Mutating a nanobody against a Fournierella DUF6514 protein

The starting design was a 125-residue nanobody that met its target, a DUF6514 family protein from Fournierella sp., mainly through CDR3. All structures and binding changes described here were computed, not measured. Residues are numbered sequentially along each chain, not by an antibody scheme.

Target: MKQGKIALPGQMWQYEAVEERVTRPDLGEYATWGLRVRTAEGNVILHDVSVERHFVEQLAGLLNDQQLEPVHLEEMVNEFMSYPEELEKALAKAQAEKI

Starting design: QVQLVESGGGSVQAGGSLRLSCAASGSTSSIKTMGWFRQAPGKEREGVAALGTSSGTTYYANSVKGRFTVSLDNAKNTVYLQMNSLKPEDTALYYCAAGNIGILLFFFFGGPRYWGQGTQVTVSA

A model of the two together, with the target as the first chain:
Amino acid sequence: MKQGKIALPGQMWQYEAVEERVTRPDLGEYATWGLRVRTAEGNVILHDVSVERHFVEQLAGLLNDQQLEPVHLEEMVNEFMSYPEELEKALAKAQAEKI
Amino acid sequence: QVQLVESGGGSVQAGGSLRLSCAASGSTSSIKTMGWFRQAPGKEREGVAALGTSSGTTYYANSVKGRFTVSLDNAKNTVYLQMNSLKPEDTALYYCAAGNIGILLFFFFGGPRYWGQGTQVTVSA
């Protein structure tokens, strides 16, 4: 067989920010961003996480670094929203480790 | 202020069992999550198991699922780690930890505020 990358086992989770369109009666249509991860059983999507793309991309990065199991996606985001100072600490640590 | 004191560490052959205890004292009413971390020589400290003190919800590292059980005795403010089917790779210094945060932040994102001094577990082949 020719050179090809062997796919990792299905335990490698890939979280990504995904653009969504929402319509509000008072605001019209605008873009927002959710979190998506593919699993063996299909996509898991947490909708409408933030209107700030970069913020959702940072969350995806944290989840990818930890390889969070998709069943915990909603509760993990809820915990970050309940403890925003812990989110700031996690983001700062992740940025420092890229150096 | 919260103090955590671990006990129950020791040496055992592979396949054996140990039970760790961690007694919490001080201002324990604010603790929402308790659990266990471990550090093997030359490795970073990692989460092993955690438990929500009100909900009883548990979380385990994949490497210990089915072998380890975390439990809490609220009357004694004591968390336990029952370790069965021990393997040499479980050899580490085991730390009790506690925090006023959710179980997932506790486990994954450096959330514990209080730490014990650690108890050694050594598993020989």

The nanobody lay on a largely helical surface that mixed hydrophobic and acidic side chains. In CDR3, L104 rested on target H72, E75, M76 and E79, and L105 on target M76, E79, F80, Y83 and E86. The backbones of both, and of I103, hydrogen-bonded to target E79. I101 touched target Y83 and E86. F108 lay against target L68 and made a backbone hydrogen bond to Q66, while F109 covered target L62, Q66, M76 and F80. Outside CDR3, K32 hydrogen-bonded to target Y83, and Y59 leaned on target H72.

The first design, I101T/I103Y, gave a predicted gain in binding. T101 kept isoleucine's contacts with target Y83 and E86. Y103 retained the backbone bond to target E79 and added packing and a hydrogen bond with E75, plausibly because a tyrosine hydroxyl suits a carboxylate. Binder F108 picked up target M76 as L105 left it, and lost its backbone bond to target Q66. Neither mutation could be credited alone, and both were carried forward in the new parent.

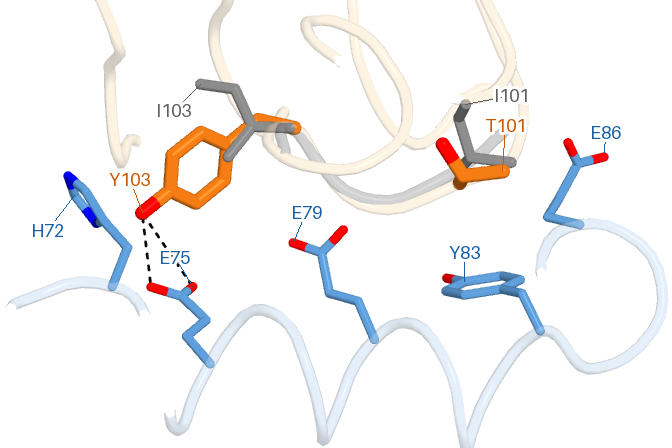
I103Y and I101T near target H72, E75, E79, Y83 and E86, with old side chains gray, new ones orange and target residues blue. Throughout, dashed lines are the polar contacts of just the one model drawn; the text follows the consensus of the predictions, so the two can differ.

N100L/Y103R led to a large predicted loss, and the nanobody could not be placed with confidence. In the parent, N100 had only grazed target Y83, while Y103 bonded to target E75. Arginine might seem a natural partner for that glutamate, but any benefit did not show alongside the leucine. The parent was kept.

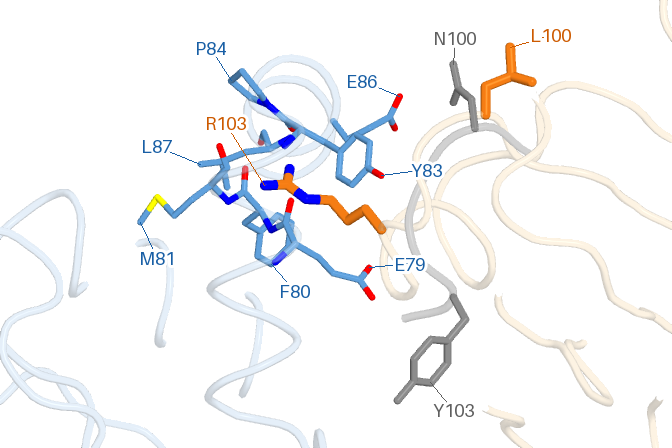
Y103R and N100L laid onto the parent's pose, near target E79, F80, Y83 and E86.

Y103P/F109Y also brought a large predicted loss, with no reliable pose. Proline removed the side chain that reached target E75, along with the backbone NH at 103. Tyrosine added a hydroxyl where F109 had sat among target L62, Q66, M76, F80 and A90, a mostly nonpolar patch. Either change could have been responsible.

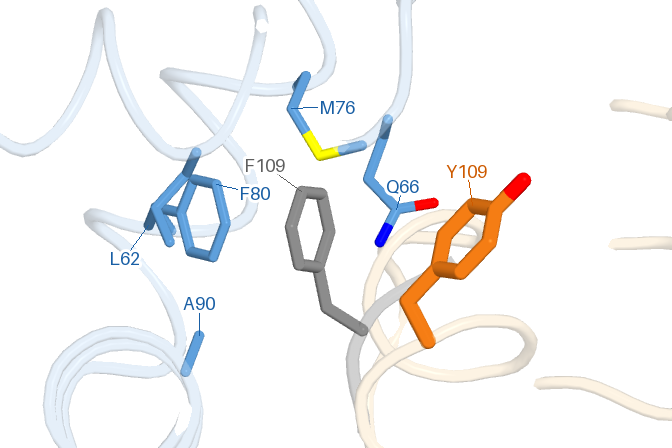
F109Y laid onto the parent's pose, among target L62, Q66, M76, F80 and A90.

With G102D/F108T, the predicted loss was again large, and the binding mode became uncertain. G102 had sat at the margin of target E79 and Y83, so aspartate may have brought a negative charge too near another. Threonine was probably too small to replace the F108 ring against target Q66, L68 and M76. The two effects could not be separated.

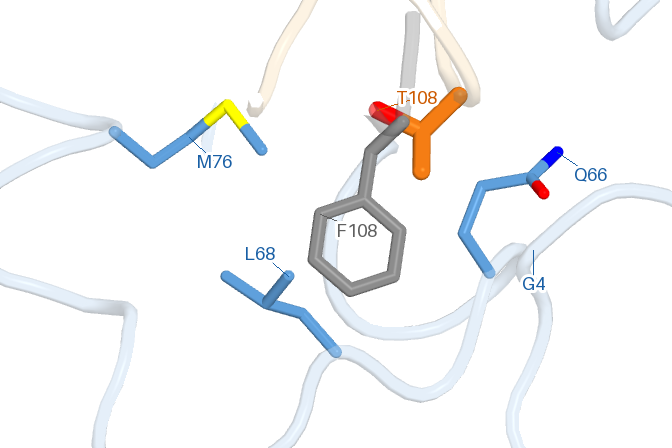
F108T with target G4, Q66, L68 and M76.

Y59W, in CDR2, produced a large predicted loss. Tyrosine had packed against target H72, whereas tryptophan held no consistent contact. The salt bridge that the parent's framework K65 made with target E69 disappeared, as did the packing of binder F108 on target Q66 and L68. The bulkier ring may have unsettled this whole side of the interface.

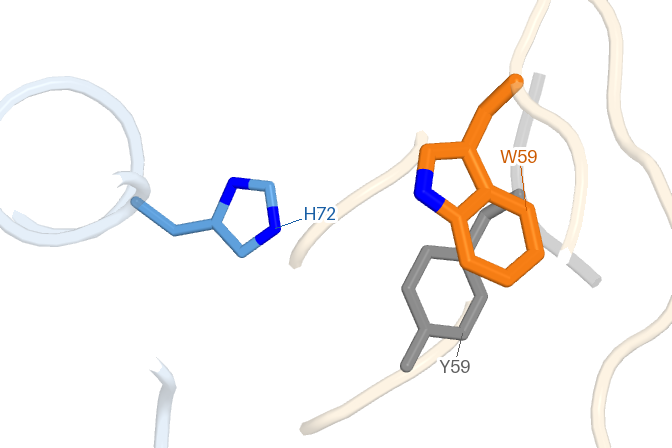
Y59W beside target H72.

T101A gave a predicted loss. Alanine still touched target Y83 but no longer reached E86, and the bridge from binder K65 to target E69 was lost too. A lone methyl group seemed too short for this position, so threonine stayed.

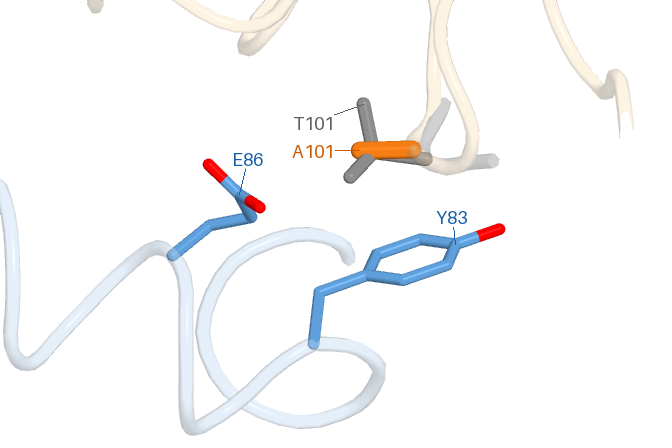
T101A with target Y83 and E86.

G102P yielded a predicted gain. Where glycine had hardly met target E79 and Y83, the proline ring packed on both. Binder L105 regained target M76, while T101 gave up target Y83 and F108 gave up target M76. Proline probably helped by filling a gap, and perhaps by stiffening the loop in a shape that fitted. This design, carrying T101, P102 and Y103, became the parent.

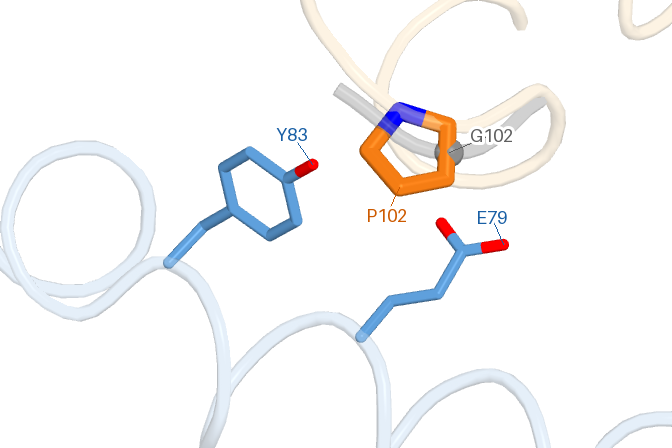
G102P with target E79 and Y83.

T101K/L104P caused a large predicted loss and left no trustworthy pose. T101 had rested on target E86, and L104 had spanned target H72, E75, M76 and E79. Proline lacks both leucine's reach and the NH that presumably made the backbone bond to target E79. That made it a reasonable suspect, though lysine's part was unknown.

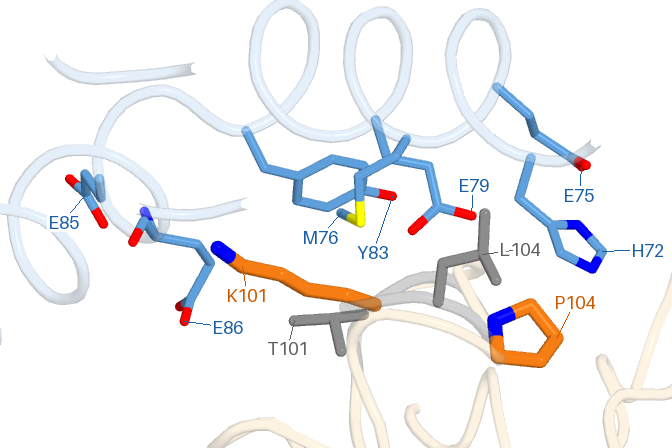
L104P and T101K laid onto the parent's pose, near target H72, E75, M76, E79, Y83 and E86.

For Y103L, the outcome was a predicted loss. Tyrosine's hydrogen bond and packing with target E75 both vanished, and leucine merely brushed target E79. Next door, binder L104 slipped off target H72. A shorter, nonpolar side chain apparently had little to offer this acidic edge.

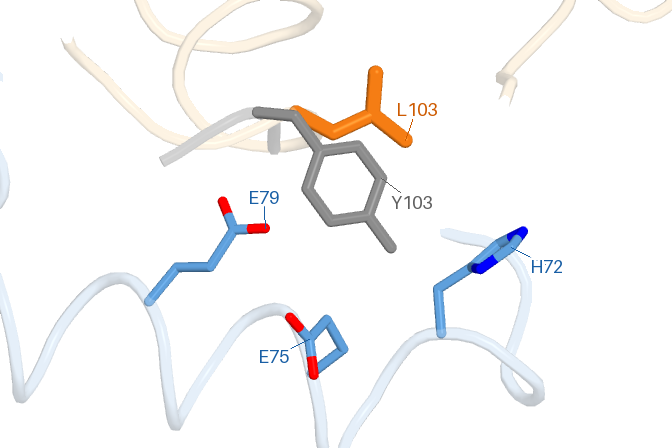
Y103L with target H72, E75 and E79.

T101I/Y103F came out as a large predicted loss. Isoleucine, the starting residue at 101, kept target E86 and recovered Y83. Phenylalanine, however, lost hold of target E75 and only skimmed E79. The contacts pointed toward position 103, although a double mutation could not settle the matter.

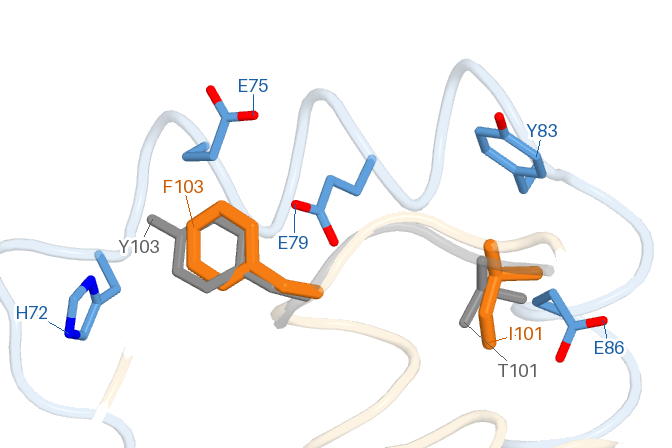
Y103F and T101I near target H72, E75, E79, Y83 and E86.

A large predicted loss followed P102M/F108Y, for which no dependable pose emerged. Methionine replaced the rigid ring that had lain on target E79 and Y83 with a long, flexible chain. Tyrosine added a polar group to the ring that had packed on target Q66 and L68. Lost rigidity, a poorly placed hydroxyl or both may have been the cause.

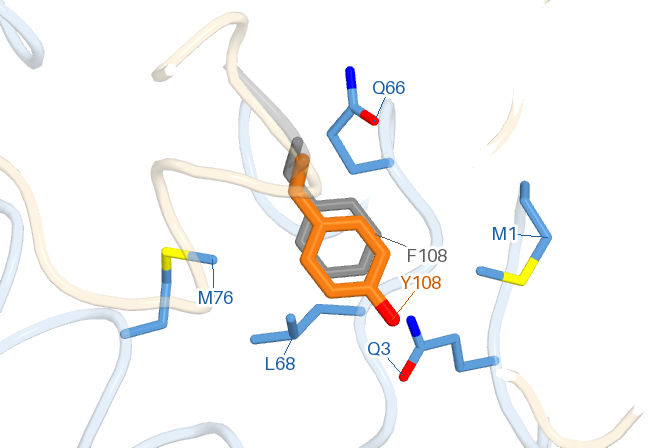
F108Y with target M1, Q3, Q66, L68 and M76.

L104E was enough by itself for a large predicted loss, with the nanobody's position no longer well defined. Leucine had covered target M76 and H72 between two acidic residues, E75 and E79. Glutamate there would likely be repelled by both, and would cover the methionine poorly.

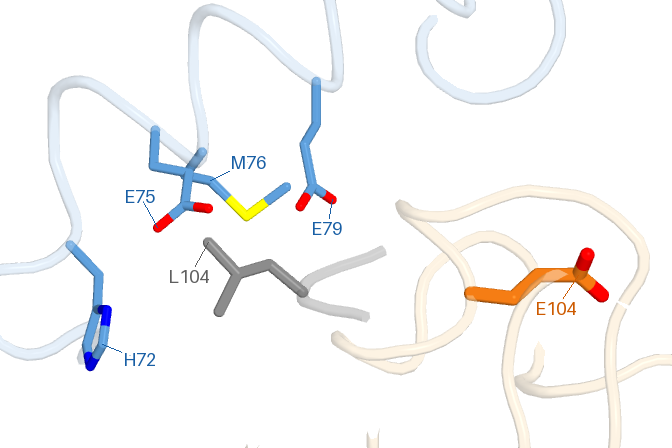
L104E laid onto the parent's pose, among target H72, E75, M76 and E79.

Y59F/F108L resulted in a large predicted loss. F59 still packed on target H72. L108 made a backbone hydrogen bond to target Q66 but lacked phenylalanine's packing on Q66 and L68. This suggested that the ring at 108 mattered more than that bond, though the missing hydroxyl at 59 may also have counted.

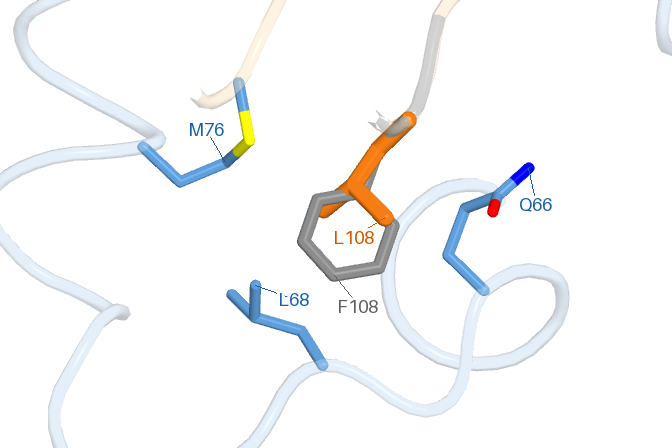
F108L with target Q66, L68 and M76.

F109N showed a large predicted loss, and no convincing pose remained. The phenyl ring had lain across target L62, Q66, M76 and F80. A small, polar amide would leave much of that hydrophobic surface uncovered, which probably explained the result.

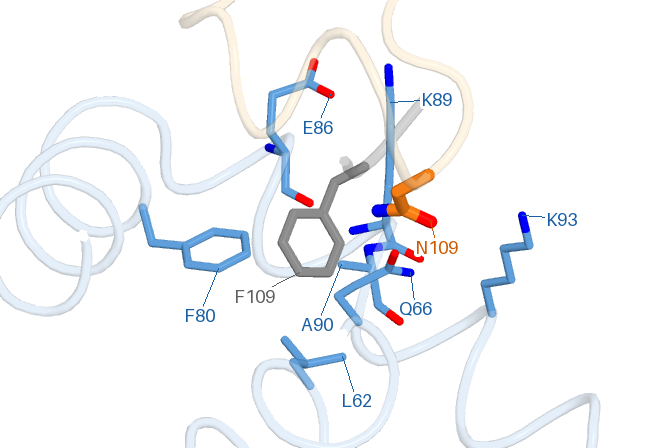
F109N laid onto the parent's pose, near target L62, Q66, F80 and A90.

Y103F, this time on its own, gave a large predicted loss. The ring still packed on target E75, but the hydrogen bond was gone and the pose shifted, separating binder K65 from target E69 and binder F108 from target Q66. As only a hydroxyl had been removed, that group appeared to help hold the nanobody in register. The contacts did not fully explain why phenylalanine fared worse here than leucine.

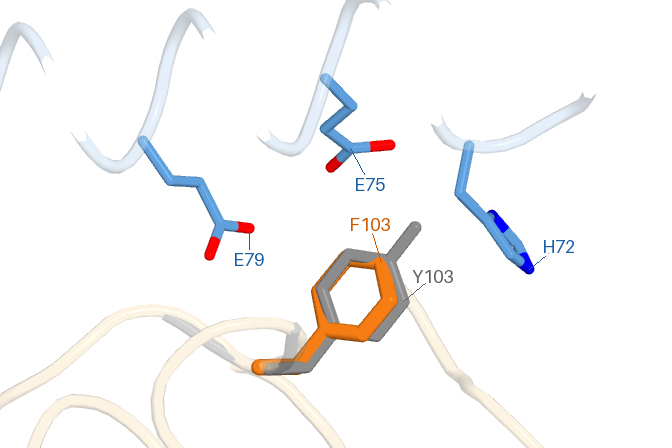
Y103F with target H72, E75 and E79.

Y59K/L105A suffered a large predicted loss and could not be positioned reliably. Lysine removed the aromatic ring from target H72. Alanine stripped away most of a side chain that had touched target M76, E79, F80, Y83 and E86. That lost packing was a plausible cause, but neither mutation was tested alone.

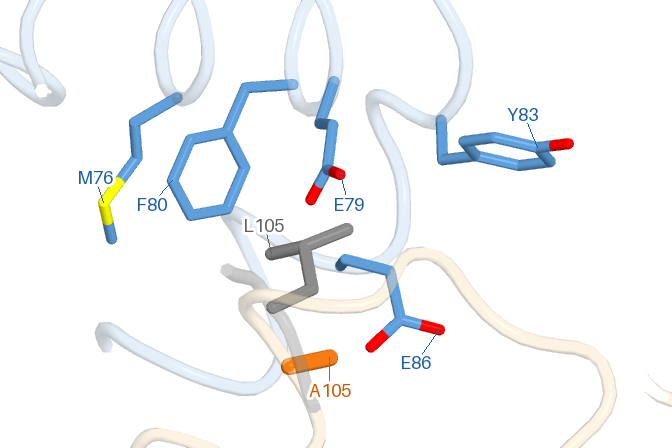
L105A with target M76, E79, F80, Y83 and E86.

The best design overall was the parent formed by G102P, which differed from the start by I101T/G102P/I103Y. It showed a large predicted gain over the starting design, and its interface was modelled with confidence.

Final design: QVQLVESGGGSVQAGGSLRLSCAASGSTSSIKTMGWFRQAPGKEREGVAALGTSSGTTYYANSVKGRFTVSLDNAKNTVYLQMNSLKPEDTALYYCAAGNTPYLLFFFFGGPRYWGQGTQVTVSA

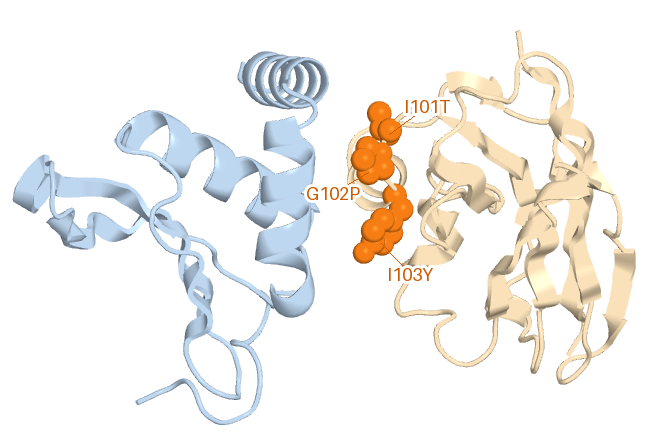
The whole final complex, with the target pale blue, the binder pale orange and the side chains that differ from the start as orange spheres.

Against this target, the predictions favored a hydrophobic CDR3 core: leucines at 104 and 105 over target M76 and, for 105, F80, with backbone hydrogen bonds to target E79, and phenylalanines at 108 and 109 against target L62, Q66, L68, M76 and F80. Single mutations supported this at 104 and 109, while the evidence at 105 and 108 came from contacts and paired mutations. Around that core they favored threonine at 101 reaching target E86, proline at 102 against target E79 and Y83, and tyrosine at 103 bonding to target E75. Outside CDR3, the preferred arrangement had K32 on target Y83, Y59 on target H72 and K65 paired with target E69.

The predictions argued against an acidic residue at 104, a small polar one at 109, alanine at 101, tryptophan at 59, and leucine or phenylalanine in place of Y103. Although the site is rich in glutamate, no design that added lysine or arginine gave a predicted gain, though each carried a second mutation. The favored binder covered the nonpolar patch closely and met its acidic rim with neutral hydrogen-bond donors.